# Swapping side chains on a minibinder for a RapZ C-terminal domain

A phenylalanine marks the middle of this binding site, on a target strand that also carries a cysteine and a second phenylalanine. The target is a RapZ C-terminal domain-containing protein from Prevotella, possibly a single domain of it, and the binder is a 68-residue miniprotein.

Target sequence: MFDCRSTHNPGRYEPYKKLTGLDEPVIRFLEDDGEILTFLDSVYKLADAHVRRYIQRGFTSLMFCFGCTGGQHRSVYSAQHLAEHINKKFGIEVHIIHREQNITQTLEALK

Starting binder: PPFKVRIEVLSEETLRELAEEFEEEADEELTEELLEENKEEIKELEKFAIVLIYVKKGEGYIFIFLNN

Co-folded model of the target and the binder:
Amino acid sequence: MFDCRSTHNPGRYEPYKKLTGLDEPVIRFLEDDGEILTFLDSVYKLADAHVRRYIQRGFTSLMFCFGCTGGQHRSVYSAQHLAEHINKKFGIEVHIIHREQNITQTLEALK
Amino acid sequence: PPFKVRIEVLSEETLRELAEEFEEEADEELTEELLEENKEEIKELEKFAIVLIYVKKGEGYIFIFLNN
């Protein structure tokens, strides 16, 4: 057994430092904590209202921008899940840009 | 024309710069209307984040900055 005093650097037990909200360990941490889920419930309500209003009024586009202090965990998680929510609920095409990860995704419209 | 949704994750610095730019160009009347229509949801979100909503020429922009 190693001497825990010399090896208990918080960085050794924080596997999340080099990960993002697209990585399973970060996703599990956020979902076990639960606060992000409560936040997203409200994000979904706001998004639903805007999507419905914009389609009804003939607006051409809606853009969400996420950012957060402290890295690419909560904002990346939120953006990905909001995109999936809108695509699934409304069946519309959604473009997702994770600029810090150089990832661009398109969720195609559903039948 | 087809309705488009785009979701971007930006650095804190870039998000602040864009929000300031859009604030200067936004349609104040329509932006205020949307803020009022969604005030309950915005109030809940503000427990976790700074939320900025702008409308410009039939395009909507929602900025969500998660702050500790």

All structures here were computed, and every verdict on binding is a prediction drawn from a modeled interface, not a measurement.

That central residue was the target's Phe66. The binder's first and third strands formed backbone hydrogen bonds with the strand carrying it, while the binder's second helix lay against the target helix bearing Phe39, Leu46 and Arg53. Each round swapped residues in the working design, meaning the best binder so far.

## Round 1: F63W and L66Q

Next to the starting design, the F63W and L66Q variant was predicted to bind worse, and it was dropped. On the binder's third strand, Trp63 touched the target's Cys65 as Phe63 had. Gln66 kept the leucine's contacts with the target's Phe39, Cys68 and Arg74 and added a hydrogen bond to Ser78. That extra bond did not ensure a gain, and neither swap could be singled out.

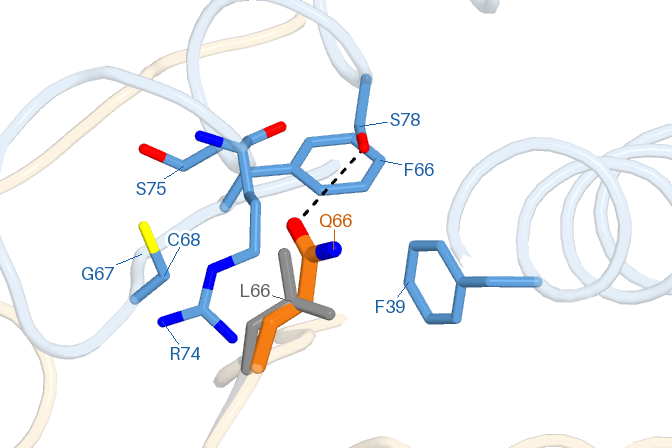
L66Q near the target's Phe39, Cys68, Arg74 and Ser78, with the old side chain gray, the new one orange and target residues blue. These views use one predicted model apiece and draw its polar contacts as dashes; the text counts only contacts that most of the models share.

## Round 2: P1Q

This round examined P1Q, which left predicted binding essentially unaffected. Neither residue made steady contact from the binder's N-terminal tip, and the proline stayed.

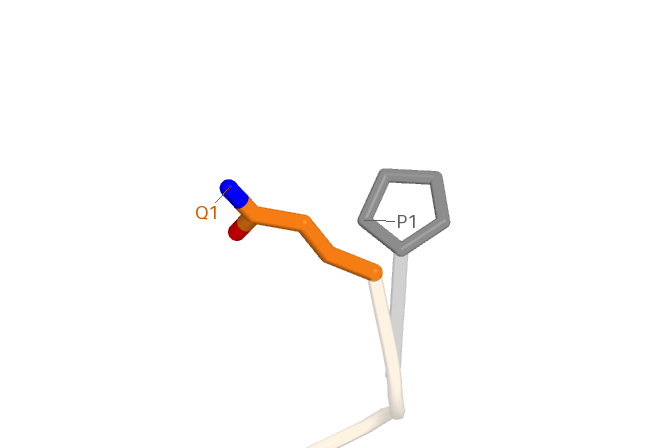
P1Q, with no target residue close enough to draw.

## Round 3: I7E and F65L

Given I7E and F65L, predicted binding dropped sharply, and both were discarded. The variant could not be placed reliably on the target. Ile7, on the binder's first strand, had sat among the target's Phe64, Phe66, Ala79, Leu82, Ala83 and Val94. Burying a carboxylate there would probably be costly, though shrinking the binder's Phe65, which had covered target residues Gly67 to Thr69, may have contributed.

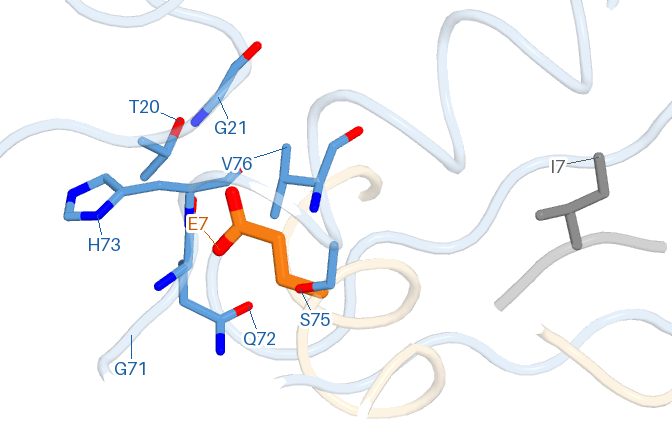
I7E, with the variant overlaid on the earlier pose and the target's Gln72, His73, Ser75 and Val76 among the residues drawn.

## Round 4: V9M and N67Q

For the V9M and N67Q variant, computed affinity stayed level with the working design, so neither swap was kept. On the binder's first strand, Met9 added the target's Ala79 to the valine's contacts with Ser75, Val76 and His98, but lost the backbone bonds to Ile97 and Arg99. In the binder's tail, Gln67 made a backbone hydrogen bond to the target's Arg74, which Asn67 had only grazed. Gains and losses may have canceled.

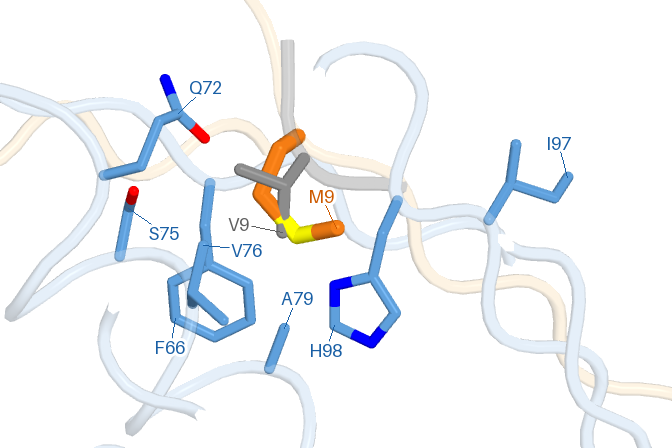
V9M beside the target's Ser75, Val76, Ala79 and His98.

## Round 5: V9I and V55F

Compared with the working design, the V9I and V55F variant was predicted to bind about equally well, and it was set aside. The binder's Ile9 preserved the backbone bonds and also reached the target's Gln72 and Ala79. On the binder's second strand, Phe55 added the target's Tyr54 to an existing contact with Phe59. Both sites seemed to have spare room, with no clear reward for filling it.

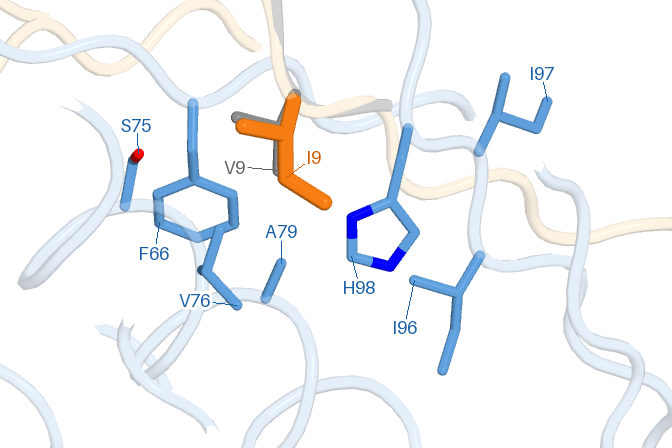
V9I beside the target's Ser75, Val76, Ala79 and His98.

## Round 6: F3L and E41L

Here the swaps were F3L and E41L, and predicted binding was enhanced. Near the binder's N-terminus, Leu3 stayed against the target's Tyr54, Ile55, Thr60, Ser61 and Ile92, trading Leu62 for Val51. On the binder's second helix, Leu41 met the target's Lys45 and Leu46, as the glutamate had.

Leucine may have fitted the first pocket more comfortably than a ring, or offered the target's Leu46 a more hydrophobic partner. The credit could not be divided, and both swaps entered the working design.

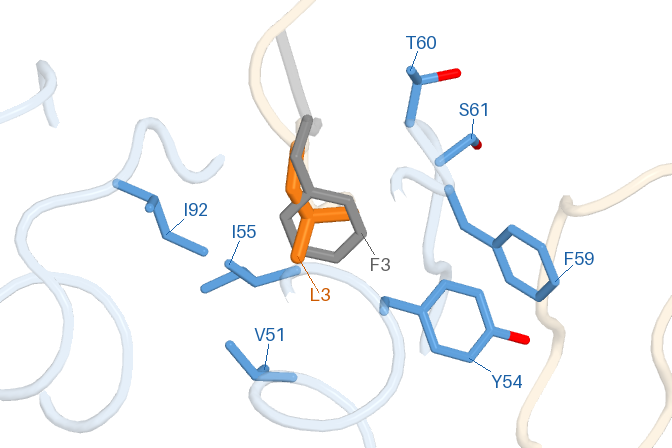
F3L among the target's Val51, Tyr54, Ile55, Thr60 and Ile92.

## Round 7: L34I

With L34I, predicted binding rose, and the swap was carried forward. On the binder's second helix, Leu34 had rested on the target's Arg53, whereas Ile34 rested on His50. The binder's neighboring Glu33 also gained a salt bridge to the target's Arg57. Since this swap came alone, the gain was its own, perhaps because branching closer to the backbone seated the helix better.

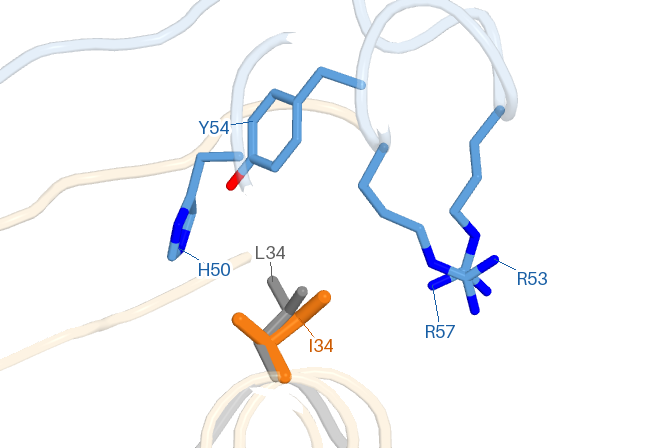
L34I facing the target's His50, Arg53, Tyr54 and Arg57.

## Round 8: N68Q

For the N68Q variant, expected affinity held steady, and the asparagine stayed. At the binder's C-terminus, Asn68 had hydrogen-bonded to the target's Thr69 and Arg74, while Gln68 merely brushed Asn9, Arg12 and Thr69. Bonds at a mobile, exposed chain end may be worth little.

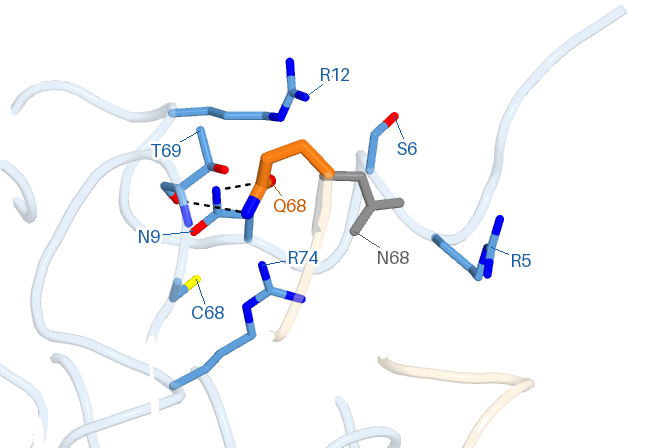
N68Q near the target's Asn9, Arg12, Thr69 and Arg74.

## Round 9: I7K and E8A

Beside the working design, the I7K and E8A variant was predicted to bind far worse, and it was rejected. The binder's Lys7 kept its backbone bonds but lost the target's Phe66, Ala79 and Val94. Its neighbor Ala8 gave up packing on the target's Met63 and Ile97, along with the salt bridge to Arg99. Together with round 3, this suggested that the pocket resists either charge, although position 7 was never changed alone.

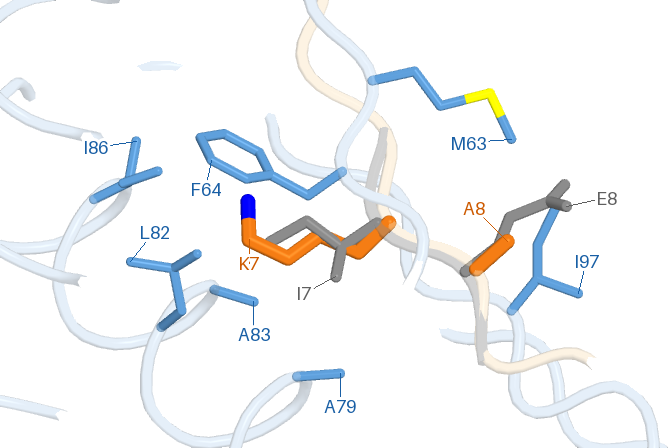
I7K and E8A among the target's Met63, Phe64, Leu82, Ala83 and Ile97.

## Round 10: R6H and L66K

This round examined R6H and L66K, which made little difference to predicted binding and were not kept. On the binder's first strand, His6 retained the backbone bonds, traded the target's Ile97 for His95 and removed a positive charge near Arg99. The binder's Lys66 kept only the target's Phe39, losing its backbone bonds to Gly67 and Thr69. These contacts did not explain why this pair fared better than the one in round 1.

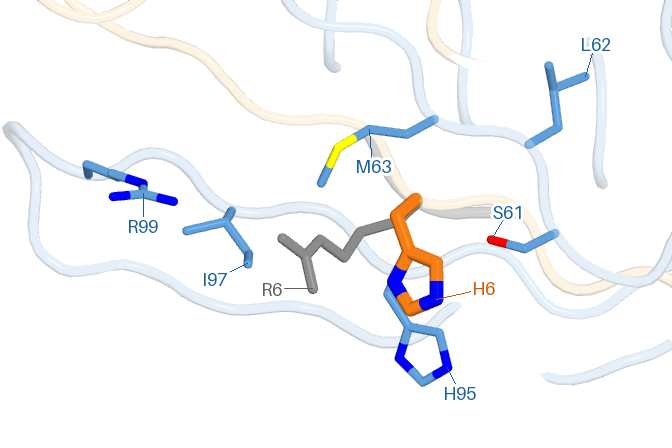
R6H near the target's Met63, His95, Ile97 and Arg99.

## Round 11: L10M and I62P

Given L10M and I62P, modeled binding fell steeply, and the pair was discarded. The binder's Met10 reproduced the leucine's contacts with the target's Cys65, Phe66 and Arg99. On the third strand, Ile62 had packed against the target's His50, Leu62 and Phe64 and made backbone bonds to Met63 and Cys65, whereas Pro62 hardly touched the target. Proline has no amide hydrogen to donate, making disrupted strand pairing the likelier cause.

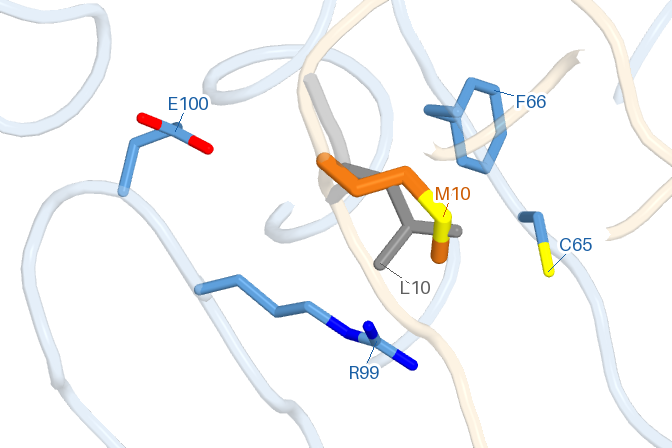
L10M beside the target's Cys65, Phe66, Arg99 and Glu100.

## Round 12: L15R and I64G

For the L15R and I64G variant, predicted affinity fell far below that of the working design, which stood. On the binder's first helix, Arg15 abandoned the leucine's contacts with the target's Cys65 and Phe66. On the third strand, Gly64 lost the isoleucine's packing on the target's Phe39, Val43 and Phe66, plus its backbone bonds. Both swaps stripped hydrophobic cover from the central phenylalanine, so either could have been responsible.

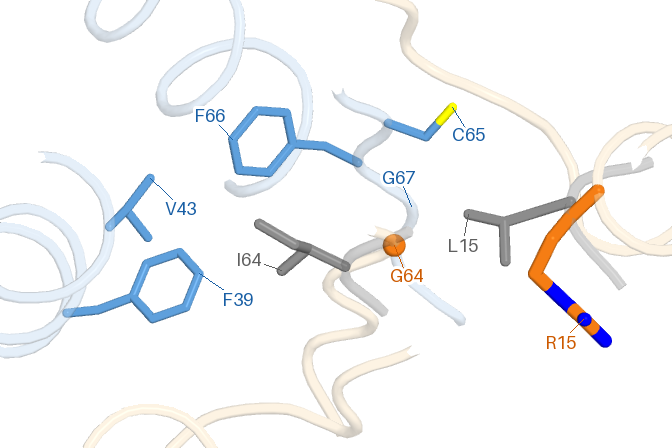
I64G and L15R around the target's Phe39, Val43, Cys65 and Phe66.

## Round 13: V5Q

Next to the working design, the V5Q variant was predicted to bind about as well, and the valine stayed. On the binder's first strand, Gln5 kept the target's Val94, reached Leu62, Phe64 and Ile86, and hydrogen-bonded to the Leu62 backbone. Finding that partner may have offset the cost of placing a polar group among hydrophobic ones.

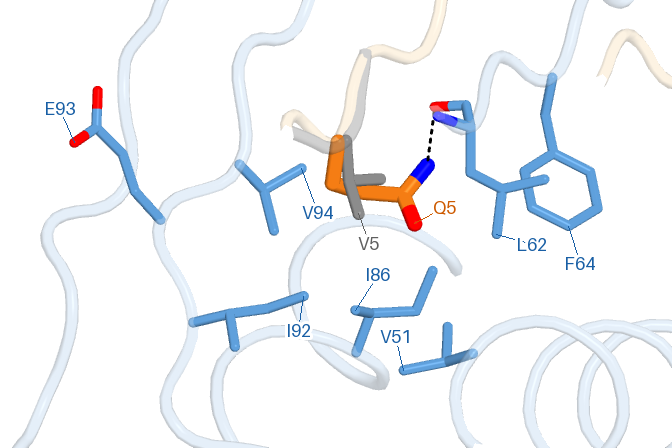
V5Q among the target's Leu62, Phe64, Ile86 and Val94.

## Round 14: E12Q and E59P

Here the swaps were E12Q and E59P, and predicted binding was greatly diminished, so neither was kept. On the binder's first helix, Gln12 settled onto the target's Thr69, which the glutamate had only skimmed. At the start of the third strand, Pro59 lay on the target's Phe59, where Glu59 had touched Ser61. The binder's Glu33 also lost its salt bridge to the target's Arg53. Proline may have distorted the entry to the strand, but it was not tested alone.

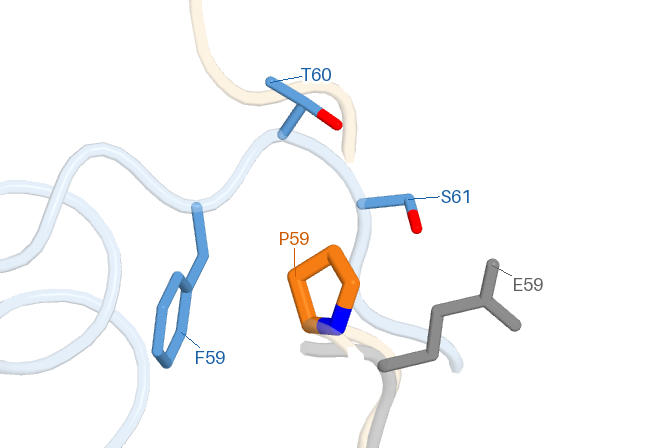
E59P beside the target's Phe59, Thr60 and Ser61.

## Round 15: L41F and I62V

With L41F and I62V, predicted binding stayed level, and the working design was unchanged. The binder's Phe41 added the target's Ala49 to its contacts with Lys45 and Leu46. The binder's Val62 lost the target's Leu62 but kept His50, Phe64 and the backbone bonds. Unlike proline, valine suits a strand, which probably explained the tolerance.

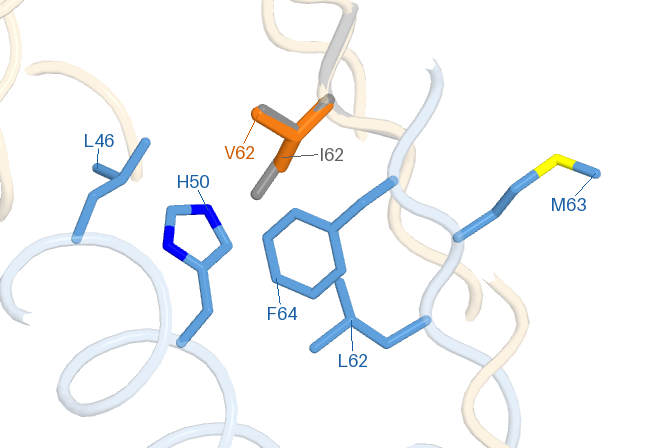
I62V near the target's His50, Leu62, Met63 and Phe64.

## Round 16: I34L and L45R

For the I34L and L45R variant, computed affinity fell a long way, and both swaps were rejected. The binder's Leu34 touched the target's His50 and Arg53. Farther along the same helix, Leu45 had nestled among the target's Phe39, Ser42, Val43 and Leu46, but Arg45 kept only Ser42. Undoing round 7 probably cost something, and a charge on that hydrophobic patch plausibly cost more.

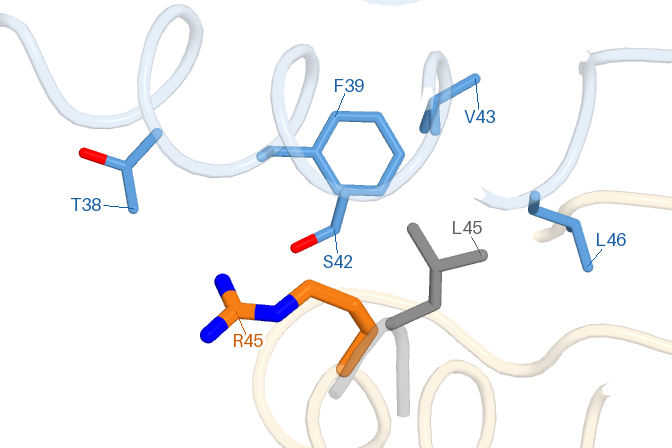
L45R facing the target's Phe39, Ser42, Val43 and Leu46.

## Round 17: R6K and F63M

Compared with the working design, the R6K and F63M variant was expected to bind equally well, and it was not adopted. The binder's Lys6 packed on the target's Met63 and Ile97 as arginine had, and the binder's Met63 still touched the target's Cys65. An aromatic ring seemed unnecessary there.

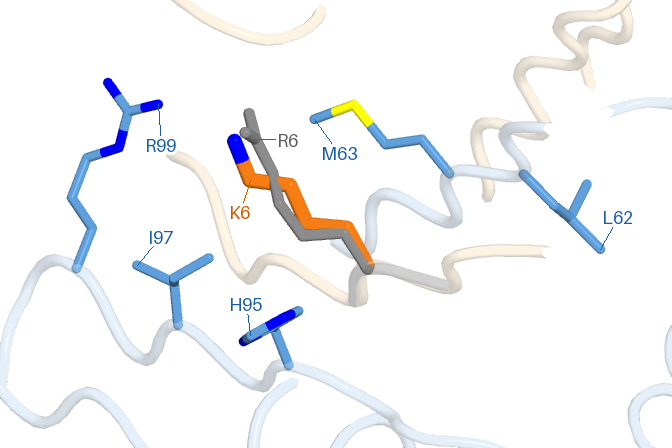
R6K near the target's Met63, Ile97 and Arg99.

## Round 18: R6S

This round examined R6S, which left predicted binding about the same and was not kept. The binder's Ser6 lost the packing on the target's Met63 and Ile97 and the like charge near Arg99, but held the backbone bonds to Leu62 and Phe64. As with histidine and lysine, the backbone appeared to matter most.

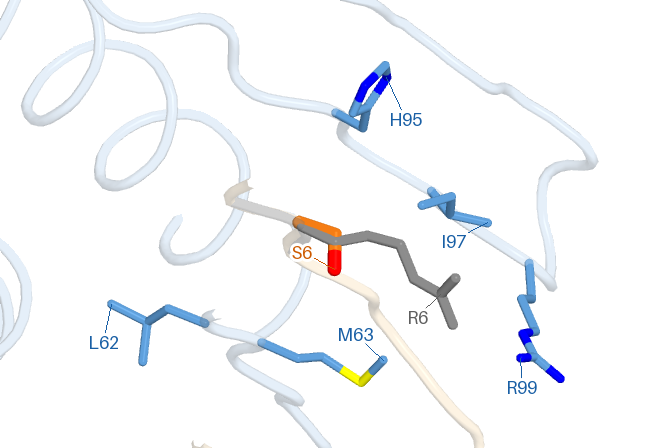
R6S near the target's Leu62, Met63, Ile97 and Arg99.

## The resulting design

The best design overall carried F3L, L34I and E41L. It had a confidently modeled interface and was predicted to bind better than the starting binder.

Final binder: PPLKVRIEVLSEETLRELAEEFEEEADEELTEEILEENKELIKELEKFAIVLIYVKKGEGYIFIFLNN

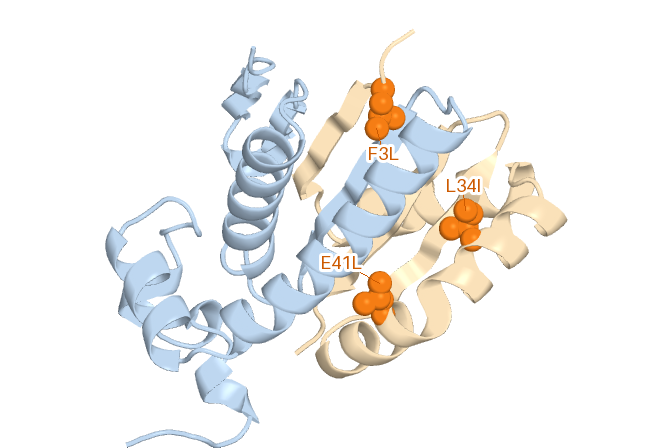
The final complex, with the target pale blue, the binder pale orange and side chains that differ from the start as orange spheres.

## What this target wants

The predictions favored a binder whose first and third strands paired with the target's backbone, with hydrophobic side chains around the target's Phe64, Phe66 and Phe39. On the binder, that meant isoleucine at 7 and 64, isoleucine or valine at 62, and leucine at 15 and 45, though these preferences were inferred from paired swaps. The binder's Glu8 and Glu33 complemented target arginines.

Predicted gains came from isoleucine at binder position 34, against the target's His50, and from leucines at 3 and 41 together. Binder positions 1, 5, 6, 9 and 68 tolerated the replacements tried, and extra contacts alone were no guarantee of improvement. The predictions argued against charge at binder positions 7, 15 and 45, and against proline or glycine substitutions in the third strand.